Reading a nanobody interface on an acyl carrier protein

The target is an acyl carrier protein from Aurantimonadaceae, a member of the family that carries growing fatty acid chains.

Target sequence: MLTSAVDAASAEARAVVGPKVRAAIADILGVAKFEVTDGASLTNDLGADSLDLVEIAIELEGQFDVVLDDETVERAASVKDFVDAVMTCLARRAS

The binder is a nanobody, and its starting sequence is: DVQLQASGGGSVQAGGSLRLSCVASQNNVNFNYAGWYRQVPGSQRERVALIYRERTYYAGSVEGRFTISRDNAKNSIYLQMNNLKPEDSAVYYCRAYIGRWYWGQGTQVTVSS

In silico complex, binder last:
Amino acid sequence: MLTSAVDAASAEARAVVGPKVRAAIADILGVAKFEVTDGASLTNDLGADSLDLVEIAIELEGQFDVVLDDETVERAASVKDFVDAVMTCLARRAS
Amino acid sequence: DVQLQASGGGSVQAGGSLRLSCVASQNNVNFNYAGWYRQVPGSQRERVALIYRERTYYAGSVEGRFTISRDNAKNSIYLQMNNLKPEDSAVYYCRAYIGRWYWGQGTQVTVSS
Repeated sequence: MLTSAVDAASAEARAVVGPKVRAAIADILGVAKFEVTDGASLTNDLGADSLDLVEIAIELEGQFDVVLDDETVERAASVKDFVDAVMTCLARRAS
Repeated sequence: DVQLQASGGGSVQAGGSLRLSCVASQNNVNFNYAGWYRQVPGSQRERVALIYRERTYYAGSVEGRFTISRDNAKNSIYLQMNNLKPEDSAVYYCRAYIGRWYWGQGTQVTVSS
């Protein structure tokens, strides 16, 4: 089951990446970690402005040694969007 | 080991201008990720202006008055501060990614009413 094996490997990698991304976001925005759920809106729920989103992108690029797509910072609406962006970059590097 | 040297602070009257400079000790620096931050004693350090690749971003309180720029040939980033207000008084710090993150020492800006 190719899909199952890939899904399990991706779930394990996401289980490591997700908490690190959420912790970085919590630290940068000055909010409690429990507020930083995948579905949380960066601007509406967590109060991020454009400087905050840029700082998040910079921190994640440094922490994971990736270059996020230019559109990620401009279009990220939710915490999940940043998690997905990091996962995509790591998957490209592994292939 | 890289050092960032911030300078250009001082005392000015409200409405005045100052230009901050931040010089890296390493040559051939590309400032793709850099910024200016400020801090009033007892408060958290505040983001003022950021360079992110080809774009610049500003805090709302300084937009239209402050301009961040870089000159990679001079290993420097700058903050041009116009129409200064007493609430702009703070210690200003530069920060840049040069293989890893570095902070400069602060330079004091004091704006009198």

The site is mostly helical. It mixes the target's acidic D52, E55, E61, D70 and E74 with its hydrophobic L51, V54, I58 and V73, beside a loop holding V67 and L68. Numbering runs sequentially along each chain, without an antibody scheme.

Every structure and binding effect here is computed, and none is measured. Each round makes replacements in the baseline, the best design so far, and is compared with it.

Round 1. Should Y33F, in CDR1, be avoided?

Result: Yes, predicted binding drops. The binder's Y33 rests on target I58 and hydrogen-bonds to target E61. Phenylalanine lacks the hydroxyl for that bond, which may matter, but the variant has no reliable pose to confirm it.

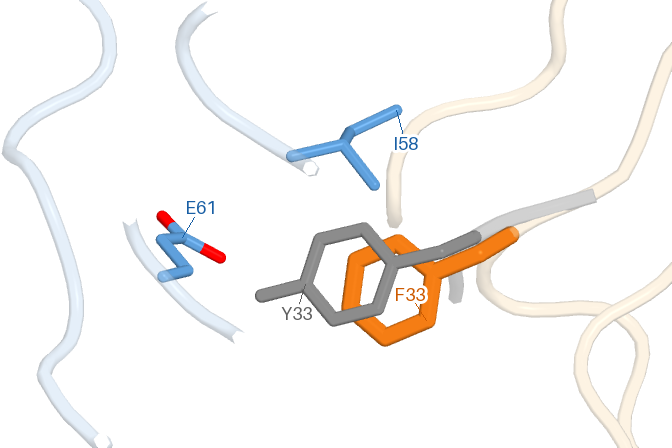
Y33F beside target I58 and E61, with the old side chain gray, the new one orange and target residues blue. In every panel, a dashed line is a polar contact in that particular model; the description keeps to bonds found in a majority of the models.

Round 2. Would I regret ordering Y33L with Y57N, in CDR1 and CDR2?

Result: Probably; predicted binding gets much worse. Leucine cannot hydrogen-bond to target E61, and asparagine offers less surface than the tyrosine covering target V54. The pose is uncertain, and neither replacement can be blamed alone.

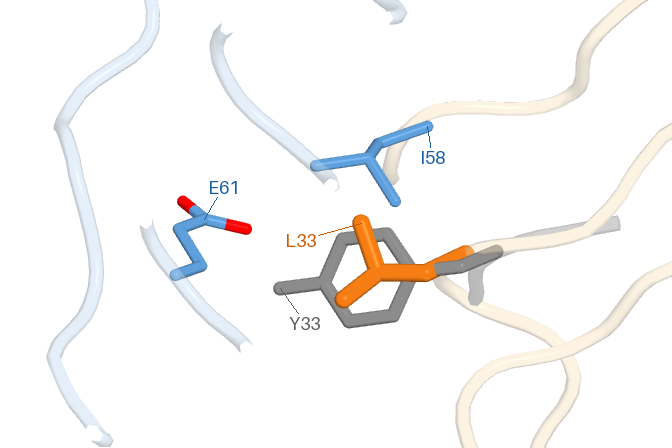
Y33L with target I58 and E61.

Round 3. Is the CDR2 variant R53E with A59N worse than the baseline?

Result: Yes, far worse in the prediction. The binder's R53 forms salt bridges with target E61 and D70 and hydrogen-bonds to the target's L68 backbone, while A59 only grazes target L51. Glutamate would plausibly repel those acids, though the changes come together and yield no trustworthy pose.

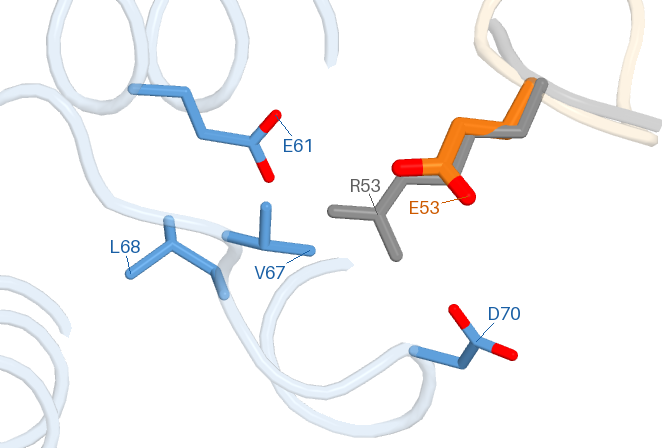
R53E laid onto the earlier design's pose, with target E61, V67, L68 and D70.

Round 4. Should L50R, in CDR2, be avoided?

Result: Yes, computed binding falls sharply. The binder's L50 sits against target L51 and V54. No dependable pose emerges, but a long, charged side chain probably suits this greasy patch poorly, even with acids nearby.

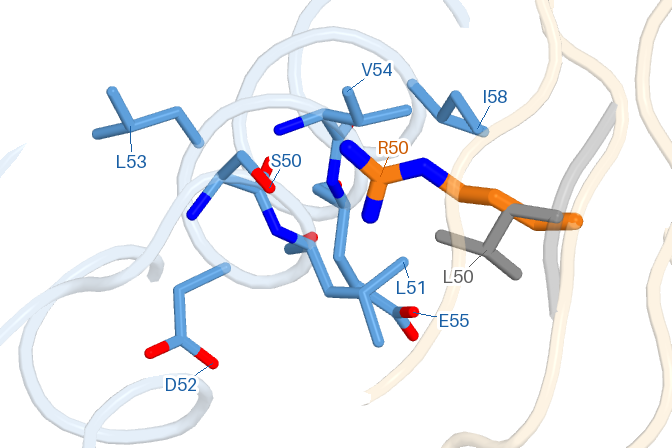
L50R laid onto the earlier design's pose, with target residues including L51, V54 and E55.

Round 5. Would I regret ordering Y52L with Y57Q, both in CDR2?

Result: Probably; predicted binding gets worse. The binder's Y52 covers target V54, A57, I58 and V73 and hydrogen-bonds to E61, while its Y57 also meets target V54. Losing both rings may thin that cover, though the new pose is too uncertain to tell.

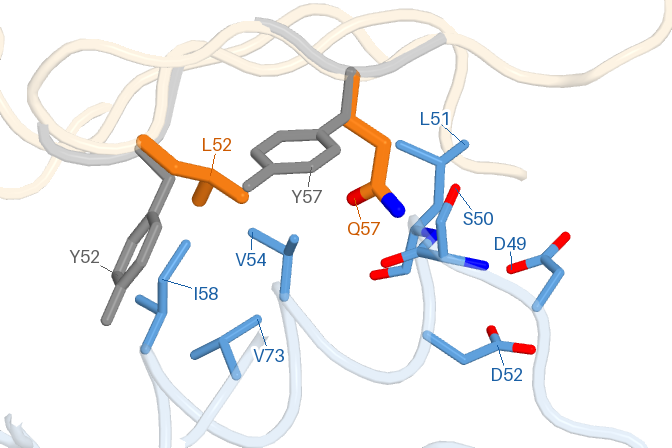
Y52L and Y57Q laid onto the earlier design's pose, with target residues including V54, I58 and V73.

Round 6. Is the Y33A and Y52F variant worse than the baseline?

Result: No, they are predicted to be comparable, so the baseline stays. Both positions lose their hydrogen bonds to target E61. Alanine still touches target I58, phenylalanine keeps most of the old packing, and the binder's Y97 gains contact with target G62. Those hydrogen bonds therefore look dispensable in this combination.

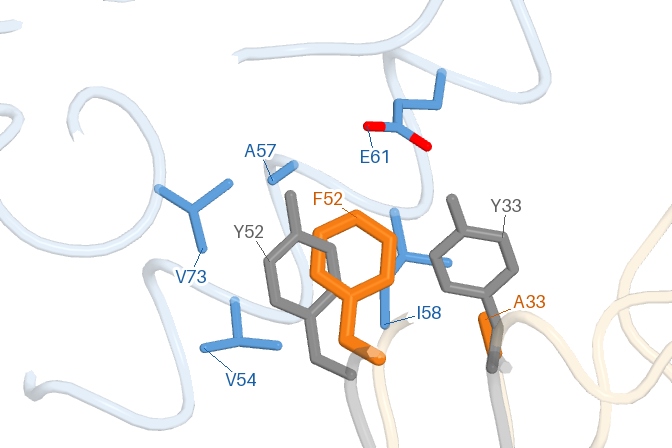
Y52F and Y33A with target V54, A57, I58, E61 and V73.

Round 7. Should Y58F, in CDR2, be avoided?

Result: Not necessarily; it is computed to be neutral and is not kept. Either ring only brushes target L51. The binder's framework R47 loses its hydrogen bond to the target's I28 backbone at no evident cost.

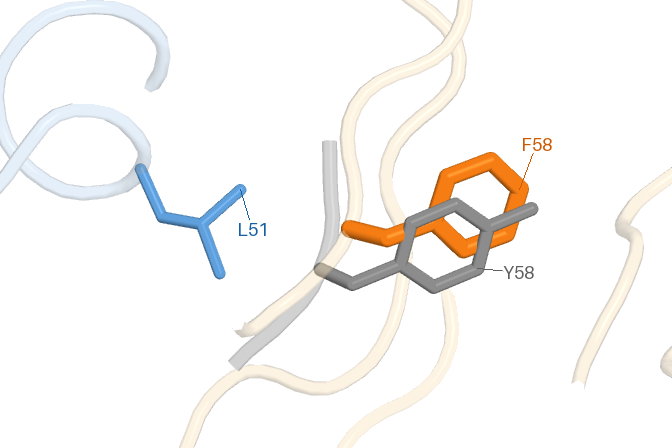
Y58F with target L51.

Round 8. Would I regret ordering R95S, in CDR3?

Result: No, it improves predicted binding and becomes the baseline. The binder's R95 forms a salt bridge with target E55, whereas serine makes no lasting contact. The binder's Y97 now lies against target I58 and G62. Perhaps the smaller side chain lets CDR3 settle closer, which could outweigh the lost charge pair.

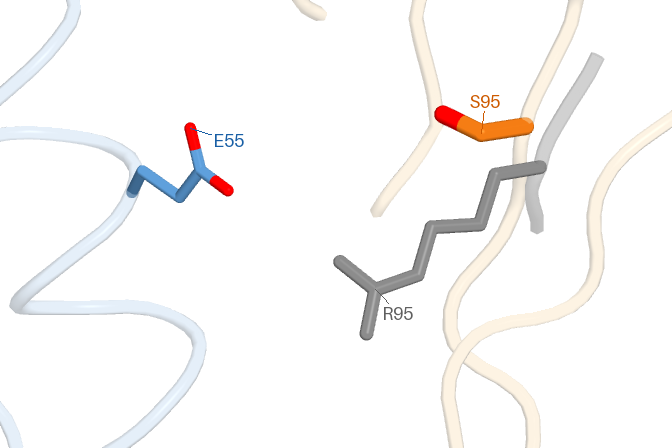
R95S with target E55.

Round 9. Is the A59E variant, in CDR2, worse than the baseline?

Result: No, they are comparable in the prediction, and alanine stays. Glutamate reaches target L51 more fully, to no clear benefit. This edge of the interface apparently tolerates an acid.

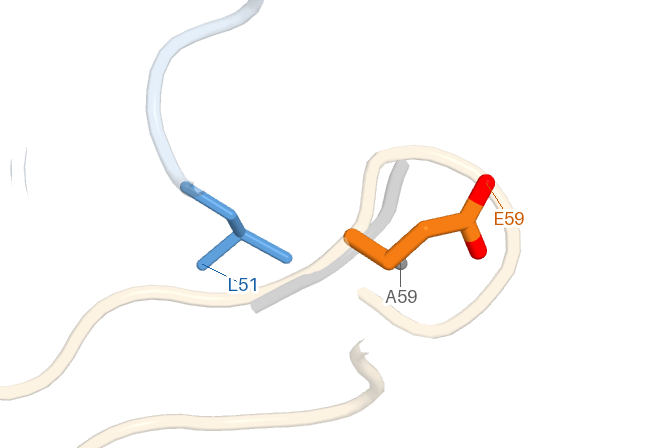
A59E with target L51.

Round 10. Should R53S with R55N, both in CDR2, be avoided?

Result: Yes, predicted binding drops steeply. The binder's R53 gives up its salt bridges to target E61 and D70, and R55 its bridge to target E74. Serine scarcely reaches target D70, asparagine hydrogen-bonds to it, and the binder's Y52 takes over the bond to the target's L68 backbone. Neutral contacts seem a poor substitute when both charges leave together.

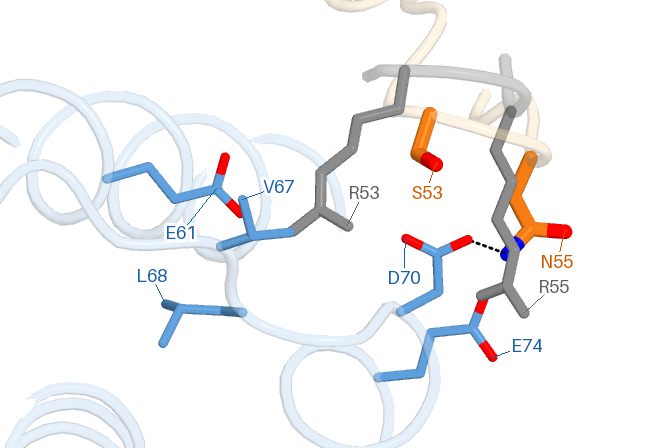
R53S and R55N with target E61, V67, L68, D70 and E74.

Round 11. Would I regret ordering Y33S?

Result: Probably; computed binding gets much worse. Serine still touches target I58 but loses the hydrogen bond to E61. Alanine loses it too in round 6, harmlessly, alongside Y52F and on an earlier baseline, so that bond alone does not explain the result.

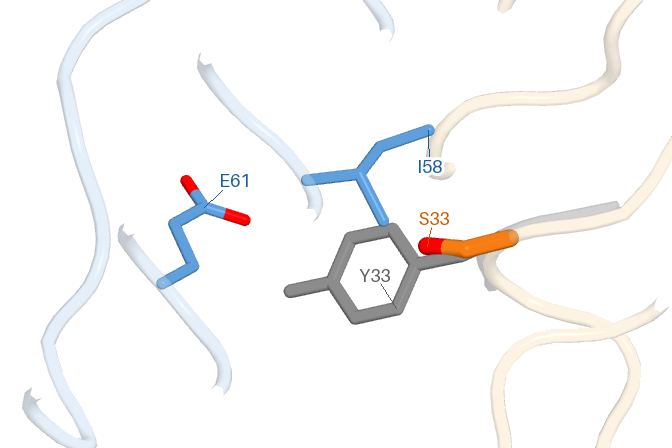
Y33S with target I58 and E61.

Round 12. Is the Y52V variant worse than the baseline?

Result: Yes, it is predicted to be far worse. Valine holds only target I58, losing V54, A57, V73 and E61. New contacts from the binder's R47 to target D52 and from its Y57 to target D70 do not compensate. Valine is probably too short to span this surface.

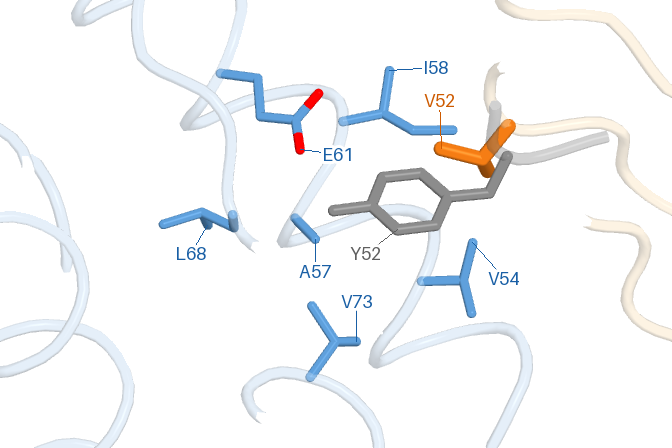
Y52V with target V54, A57, I58, E61, L68 and V73.

Round 13. Should Y52R be avoided?

Result: No, it boosts predicted binding and is carried forward. Arginine keeps contact with target V54 and I58, forms salt bridges with E61 and D70, and hydrogen-bonds to the L68 backbone. The binder's R53 surrenders its links to target D70 and L68. The likely advantage is a long side chain that crosses the hydrophobic surface and ends in a positive charge between acids.

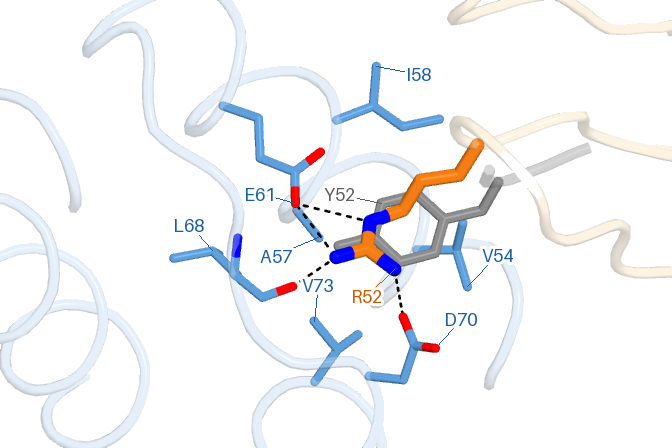
Y52R with target V54, A57, I58, E61, L68, D70 and V73.

Round 14. Would I regret ordering F31L, in CDR1, with R53Y?

Result: No, predicted binding improves, and both join the baseline. Binder position 31 has no steady target contact before or after, and tyrosine at 53 leans on target V67 as arginine does. Elsewhere, the binder's R52 gains target V73, its Y57 hydrogen-bonds to target E74, and its R47 loses packing on target D52. The benefit may be indirect and cannot be assigned to either replacement.

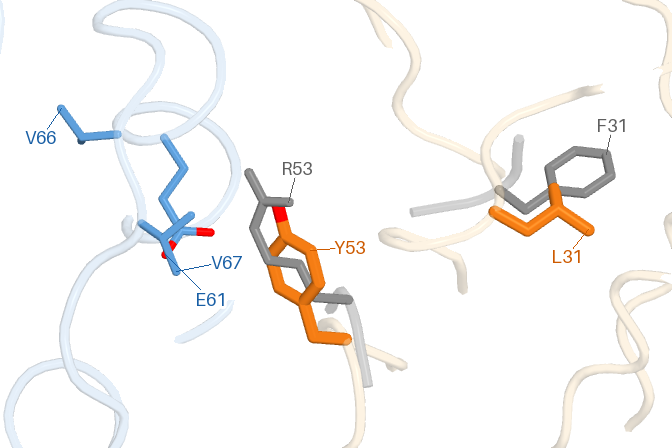
R53Y and F31L with target E61, V66 and V67.

Round 15. Is the Y53F and R55N variant worse than the baseline?

Result: No, their computed binding is comparable, and the baseline holds. Phenylalanine keeps the contact with target V67. Asparagine trades salt bridges to target D70 and E74 for a hydrogen bond to D70, and the binder's Y57 loses its bond to target E74. Unlike in round 10, the binder's R52 is present, which may make the charge at 55 expendable.

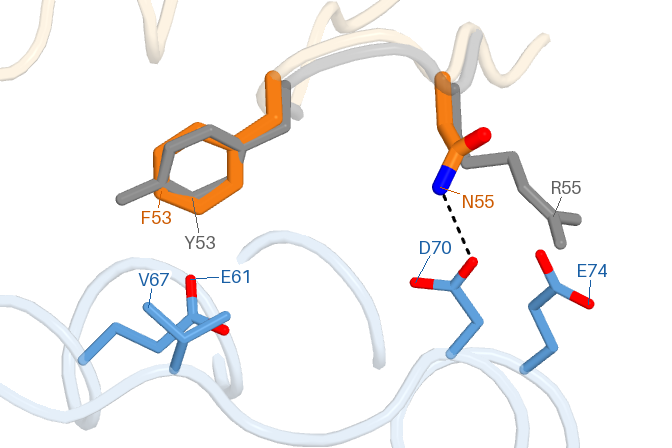
R55N and Y53F with target E61, V67, D70 and E74.

Round 16. Should Y53R be avoided?

Result: Not necessarily; it is predicted to be neutral, and tyrosine stays. Arginine also rests on target V67, while the binder's Y57 loses its bond to target E74 and its R47 regains packing on target D52. This reversal cautions against crediting tyrosine alone for round 14.

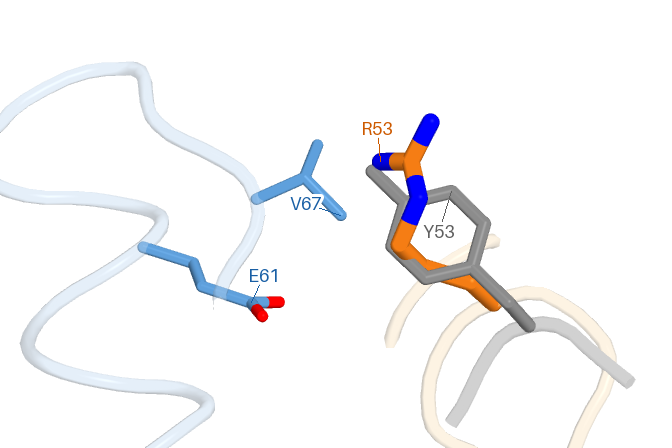
Y53R with target E61 and V67.

Round 17. Would I regret ordering Y58A?

Result: Not really; predicted binding is about unchanged, and the replacement is not kept. Tyrosine and alanine both merely skim target S50 and L51, and the binder's L50 adds contact with target E55. As round 7 also suggests, this side chain contributes little.

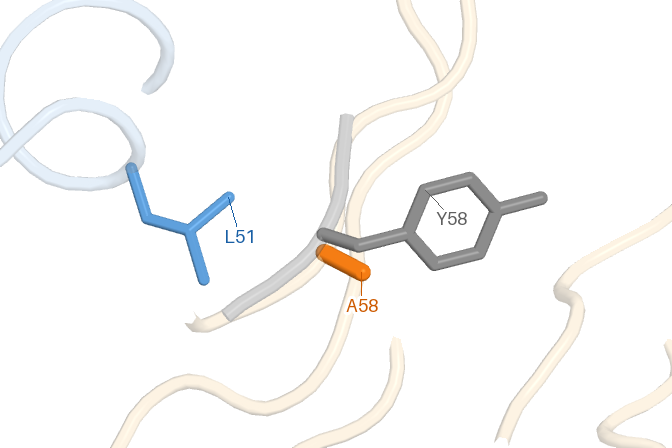
Y58A with target L51.

Round 18. Is the R55K variant worse than the baseline?

Result: No, they are comparable in the prediction, so arginine remains. Lysine preserves the packing on target D70 and the salt bridges to D70 and E74, so either base seems to serve.

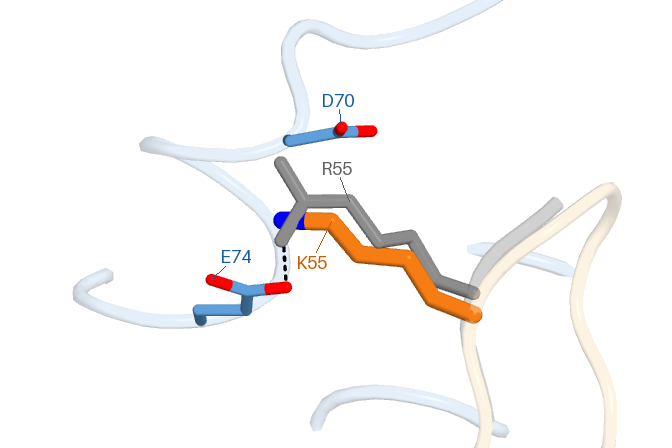
R55K with target D70 and E74.

The best design overall comes from round 14 and carries F31L, Y52R, R53Y and R95S. It is predicted to bind far better than the start, with a confidently modelled interface.

Final sequence: DVQLQASGGGSVQAGGSLRLSCVASQNNVNLNYAGWYRQVPGSQRERVALIRYERTYYAGSVEGRFTISRDNAKNSIYLQMNNLKPEDSAVYYCSAYIGRWYWGQGTQVTVSS

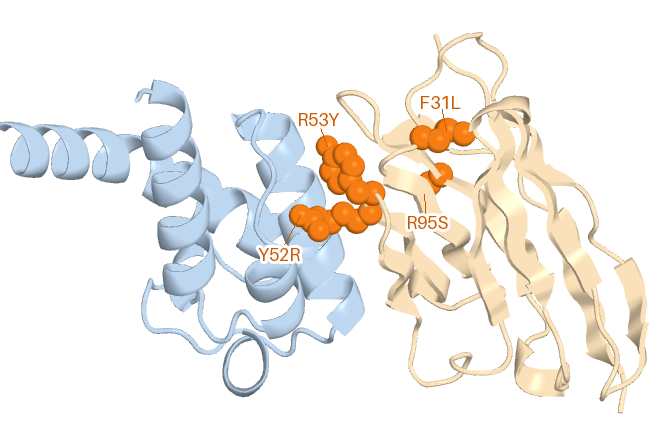
The final complex, with the target pale blue, the binder pale orange and side chains that differ from the start as orange spheres.

The predictions favor a binder that covers the target's hydrophobic strip and meets the acids around it. Binder L50 and Y57 cover target L51 and V54, while Y33, Y97 and W101 gather on target I58. Binder position 52 does best with arginine, which reaches target E61, D70 and the L68 backbone. Tyrosine is the safest choice at 33, and serine is preferred to arginine at 95. The framework's Y37 and R47 meet target E55, with R47 also bridging to D52, though neither is varied here.

With R52 in place, binder position 53 accepts an aromatic ring or arginine against target V67, and 55 accepts either base, or asparagine alongside F53. Positions 58 and 59 look permissive. The predictions disfavor arginine at 50, valine at 52, and phenylalanine or serine alone at 33. They also warn against the paired changes that remove Y57 along with Y33 or Y52, and against those that strip positive charge from CDR2 when R52 is absent.